Biochemist: The target is imidazole glycerol phosphate synthase subunit HisH from Caldanaerobacter subterraneus subsp. tengcongensis: MIGIIDYGMGNLRSVEKALKYVGYDAKITSDAKEIKNFEALILPGVGAFPDAIRVLIKTGMAEEIKIHIEKGKPFLGICLGMQLLFEKSFEGGKTEGLKIFKGNVVGLPKGNKIPHVGWNSLTIKKDTPFLKGIKNGDYVYFVHSYYVNGNEKDFEYAVTEYGIEIPAVIIKDNVFSCQFHPEKSGETGLKILKNFGEMIKCL

The starting minibinder is: SEEELREIAEEFLRFQPSISEERLVFMVYDGFADEYLPPGVSLDDPAFRARQYRLFREVYRRFKQ

Structural biologist: All structures and binding changes here are computational predictions, not measurements.

Biochemist: With leucine in place of Phe15, isoleucine in place of Phe26 and glutamate in place of Asp44, is the candidate a poorer binder?

Structural biologist: Yes, it is predicted to be far poorer, with no reliable placement. Originally, Phe15 rests against the target's Trp119 and Tyr139, and Phe26 against its Lys17, Ala18 and Tyr21; Asp44 makes no lasting contact. Losing the rings may be responsible. The starting design remains our reference.

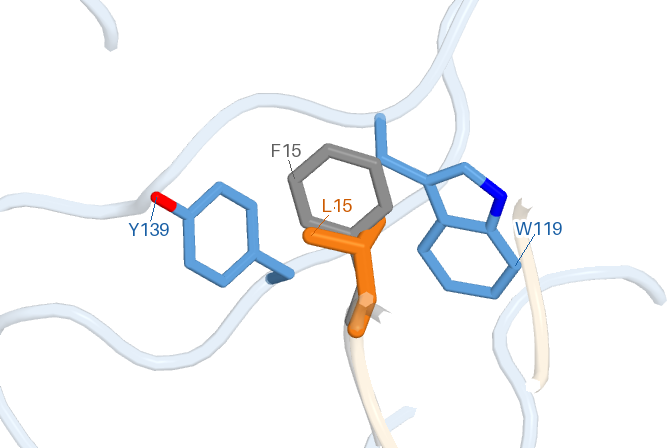
Leucine (orange) in place of Phe15 (gray), with target Trp119 and Tyr139 (blue). Dashes in these pictures mark polar contacts in a single prediction; a bond that most other predictions lack is treated as absent in the text.

Biochemist: Is leucine in place of Met27 an improvement?

Structural biologist: No, a large predicted step backward, again without a dependable pose. From helix 2, Met27 contacts target Lys184, Gly186 and Leu190. Branched leucine may fit less readily, at least in this background.

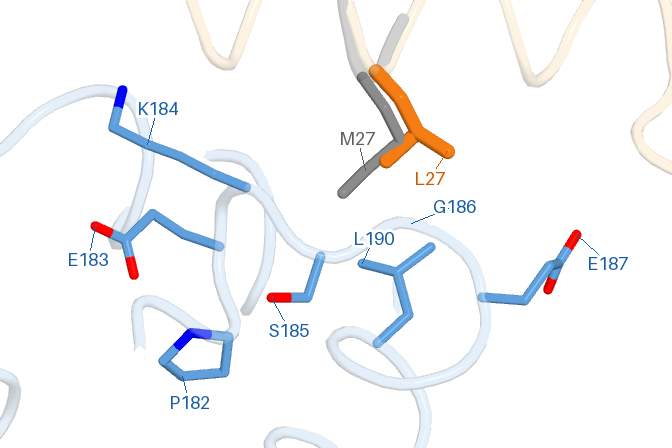
Leucine in place of Met27, with target Lys184, Gly186 and Leu190.

Biochemist: Is glutamate in place of Arg23 likely to gain or lose affinity?

Structural biologist: Neither; predicted affinity holds, and the reference stays. This helix 2 position trades a salt bridge with target Glu187 for an opposing negative charge, but still touches target Tyr21. A new hydrogen bond from binder Ser18 to Glu187 may compensate.

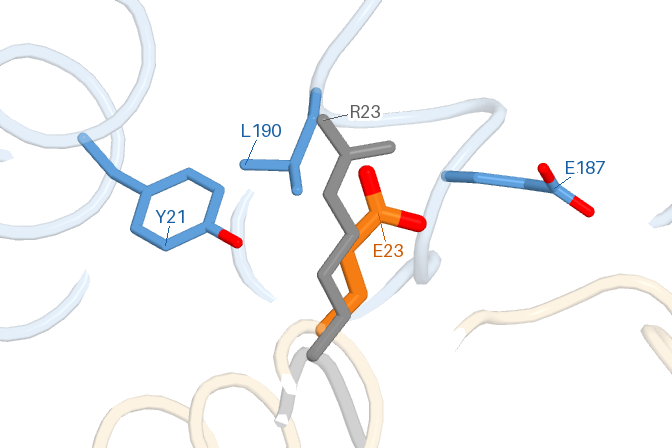
Glutamate in place of Arg23, with target Tyr21, Glu187 and Leu190.

Biochemist: Is tryptophan in place of Phe26 a gain-of-affinity substitution?

Structural biologist: Yes, computed affinity improves greatly, making this the reference. Tryptophan meets the same target residues, Lys17, Ala18 and Tyr21, so its larger ring plausibly covers that helical patch more fully.

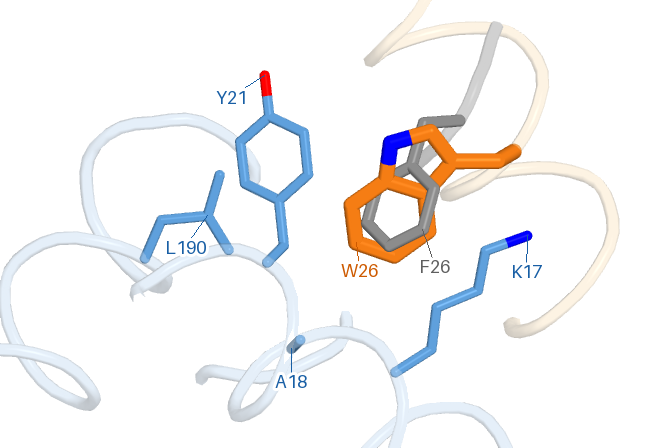
Tryptophan in place of Phe26, with target Lys17, Ala18 and Tyr21.

Biochemist: What do aspartate in place of Arg23, methionine in place of Leu24 and leucine in place of Met27 do?

Structural biologist: They strengthen predicted binding and carry forward. Asp23 keeps a hydrogen bond to target Tyr21 but loses the salt bridge. Leu27 touches target Gly186 and Leu190, as methionine does, while position 24 stays off the interface. These contacts explain neither the gain nor why leucine is now tolerated.

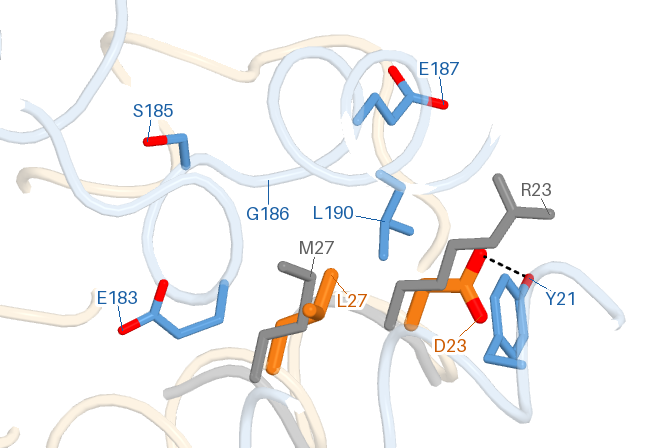
Leucine in place of Met27 and aspartate in place of Arg23, with target Tyr21, Gly186 and Leu190.

Biochemist: Is binding poorer with threonine in place of Ile19, asparagine in place of Asp30, glutamate in place of Leu43 and isoleucine in place of Gln52?

Structural biologist: No, it is modelled as slightly better, giving a new reference. Loop position 43 goes from touching target Arg13 to forming salt bridges with it and Lys17, perhaps offsetting those lost with Asp30. Asn30 adds a hydrogen bond to target Ser14's backbone. Position 19 still touches target Glu187, and 52 has no stable contact.

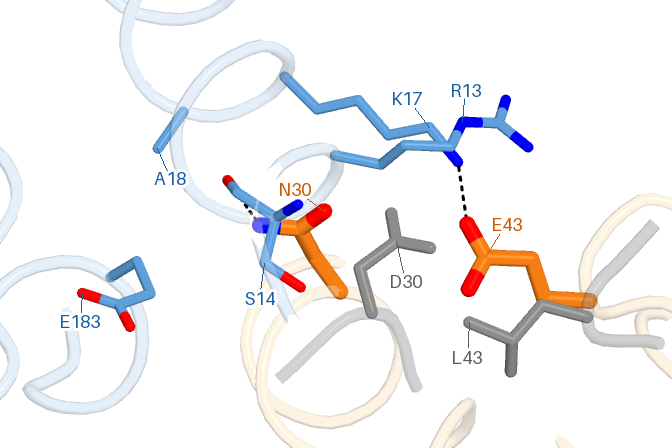
Asparagine in place of Asp30 and glutamate in place of Leu43, with target Arg13, Ser14 and Lys17.

Biochemist: Is aspartate in place of Glu22 an improvement?

Structural biologist: No, it is predicted to be on par and isn't kept. Neither acid steadily engages the target from this helix 2 position.

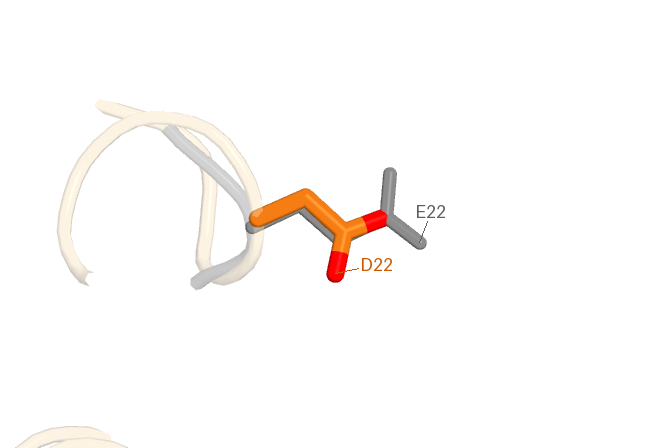
Aspartate in place of Glu22, with no target residue nearby.

Biochemist: Should affinity rise or fall with threonine in place of Gln16, tryptophan in place of Asn30 and tyrosine in place of Asp44?

Structural biologist: It is expected to fall sharply. Loop residue 16 still touches target Trp119 but loses Gly186 and a hydrogen bond to Glu187's backbone. Trp30 gives up the side-chain bond to target Ser14, and Tyr44 loses salt bridges to target Arg13 and Lys17. Both rings lean on Lys17, apparently without compensating.

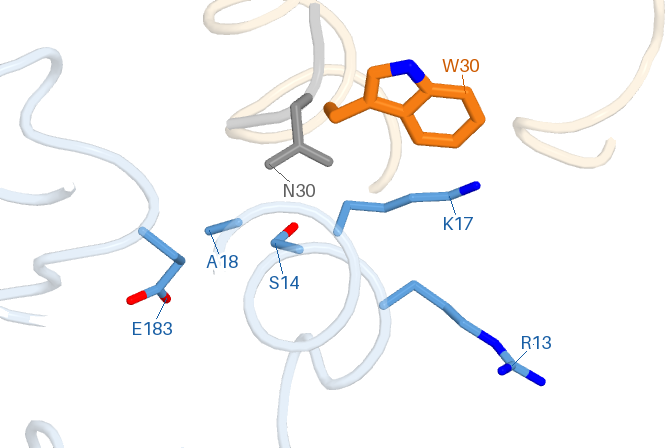
Tryptophan in place of Asn30, with target Ser14 and Lys17.

Biochemist: Is affinity gained with threonine in place of Ser18, glutamate in place of Asp23, phenylalanine in place of Met24 and glutamine in place of Glu43?

Structural biologist: No, computed affinity is about unchanged, so the reference stands. Position 18 still grazes target Glu187, 23 still bonds to target Tyr21, and 24 remains uninvolved. Gln43 exchanges salt bridges for a hydrogen bond to target Lys17, which may suffice.

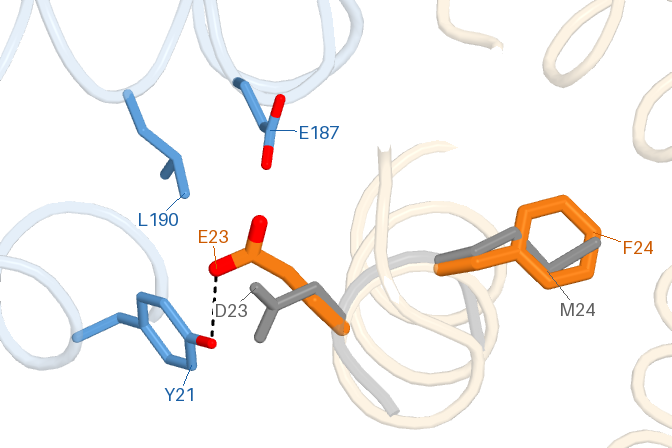
Glutamate in place of Asp23 and phenylalanine in place of Met24, with target Tyr21 and Glu187.

Biochemist: What happens with glutamine in place of Met24, methionine in place of Leu27 and leucine in place of Glu43?

Structural biologist: Predicted binding weakens. Position 24 stays clear, and Met27 keeps leucine's contacts while adding target Glu187. Leu43 cannot form salt bridges, and binder Glu35 loses its own to target Lys184, so lost polar contacts are a plausible cause.

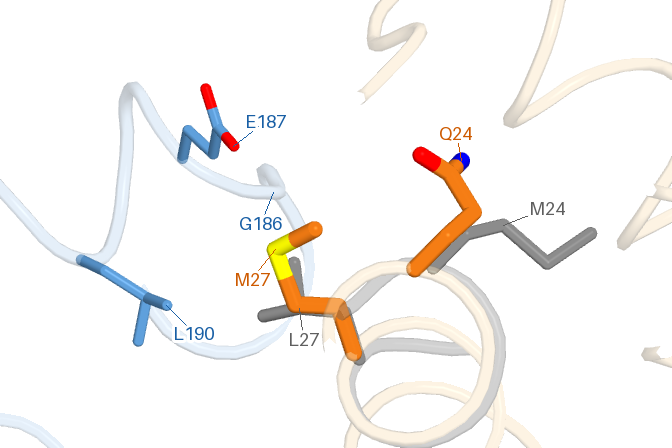
Methionine in place of Leu27 and glutamine in place of Met24, with target Gly186, Glu187 and Leu190.

Biochemist: Is the candidate poorer with leucine in place of Phe12, tryptophan in place of Leu27 and glutamine in place of both Asp34 and Glu35?

Structural biologist: Yes, far poorer in the prediction. In helix 1, residue 12 keeps target Trp119 but loses Gly186, while Gln35 forfeits the bridge to target Lys184. Trp27 adds a hydrogen bond to target Tyr21, and Gln34 bonds to target Asn11 and Ser14, which aspartate only brushes. The losses may outweigh these additions, or tryptophan may crowd its site.

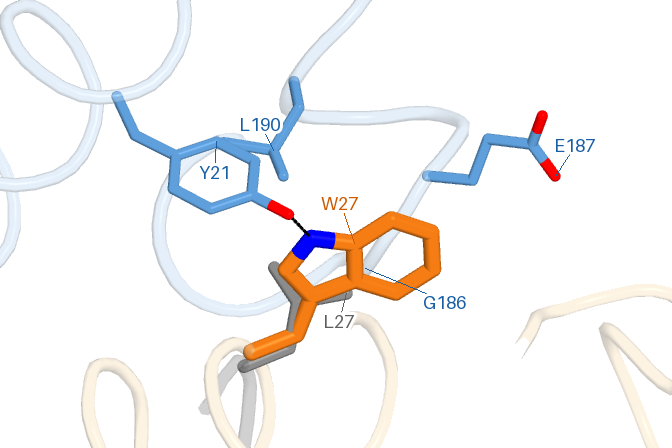
Tryptophan in place of Leu27, with target Tyr21, Gly186 and Leu190.

Biochemist: Is there an improvement with lysine in place of Thr19, methionine in place of Phe32, serine in place of Asp34 and glycine in place of Glu35?

Structural biologist: No, a large predicted setback. Lys19 gains a salt bridge to target Glu187, Met32 retains target Tyr141 and Lys184, and position 34 remains peripheral. Gly35 loses the Lys184 bridge and could loosen helix 2, though its effect isn't isolated.

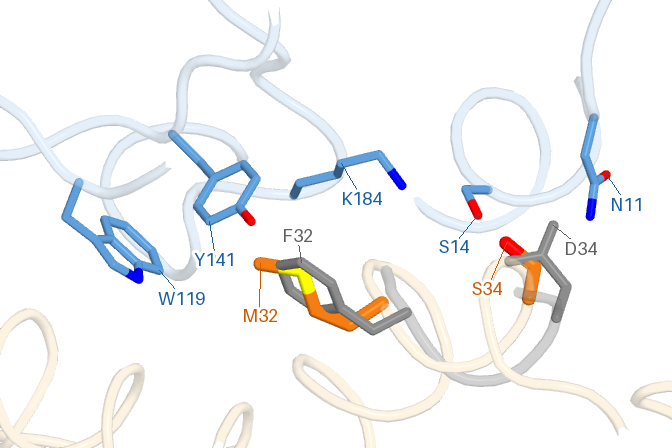
Methionine in place of Phe32 and serine in place of Asp34, with target Asn11, Tyr141 and Lys184.

Biochemist: Assess affinity with isoleucine in place of both Glu11 and Trp26, tryptophan in place of Phe15 and glutamine in place of Asn30.

Structural biologist: A large loss is expected, and the pose is too uncertain to assign contacts. In the reference, Glu11 and Phe15 meet target Trp119, while Trp26 and Asn30 meet the target helix bearing Ser14 and Tyr21. Both patches may be disrupted.

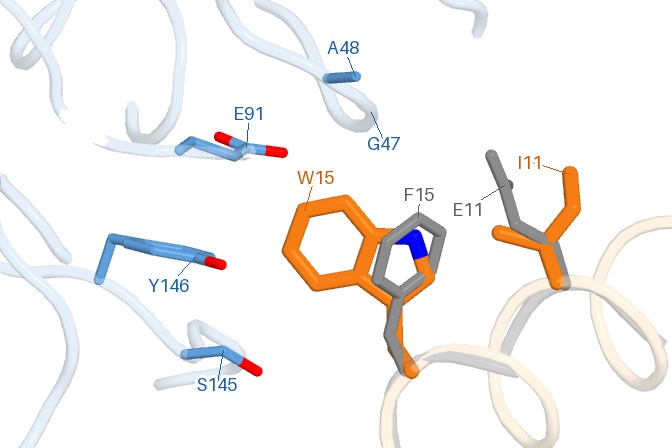
Tryptophan in place of Phe15 and isoleucine in place of Glu11, with the old binder overlaid on the new pose beside target Glu91, Ser145 and Tyr146.

Biochemist: Do arginine in place of Asp23, lysine in place of Trp26 and aspartate in place of Asn30 increase affinity?

Structural biologist: No, modelled affinity holds, as does the reference. Lys26 keeps target Tyr21 but loses Lys17. Salt bridges from Arg23 to target Glu187 and Asp30 to target Lys17 may offset the missing ring.

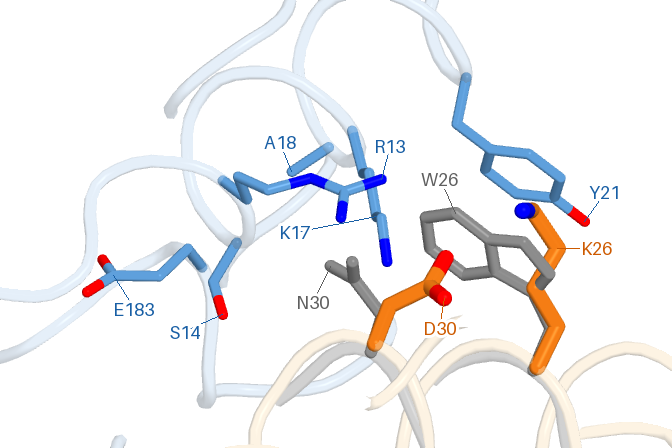
Aspartate in place of Asn30 and lysine in place of Trp26, with target Ser14, Lys17 and Tyr21.

Biochemist: Which candidate is best overall?

Structural biologist: The one carrying Thr19, Asp23, Met24, Trp26, Leu27, Asn30, Glu43 and Ile52, predicted to bind far better than the start: SEEELREIAEEFLRFQPSTSEEDMVWLVYNGFADEYLPPGVSEDDPAFRARIYRLFREVYRRFKQ

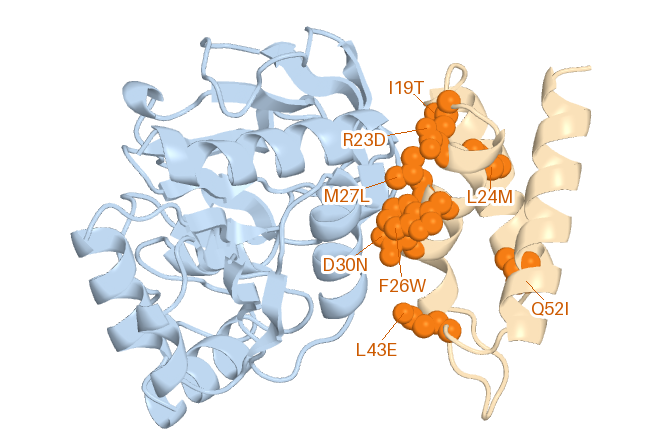
The final complex, with target pale blue, binder pale orange and substituted side chains as orange spheres.

Biochemist: What does this target want from a binder?

Structural biologist: The predictions most clearly favor tryptophan at 26, against target Lys17 and Tyr21. Combined substitutions suggest keeping aromatic Phe12 and Phe15 on target Trp119, Phe32 on target Tyr141, and Gln16 bonded to the target backbone. Position 27 takes a medium-sized hydrophobic residue, with leucine's success depending on background.

They also favor asparagine or aspartate at 30, and acids at 35, 43 and 44 facing the target's basic residues, although glutamine appears tolerable at 43. Position 23 accepts either charge. Isoleucine at 26, tryptophan at 27 or 30, and glycine at 35 look best avoided, though each appears only alongside other substitutions.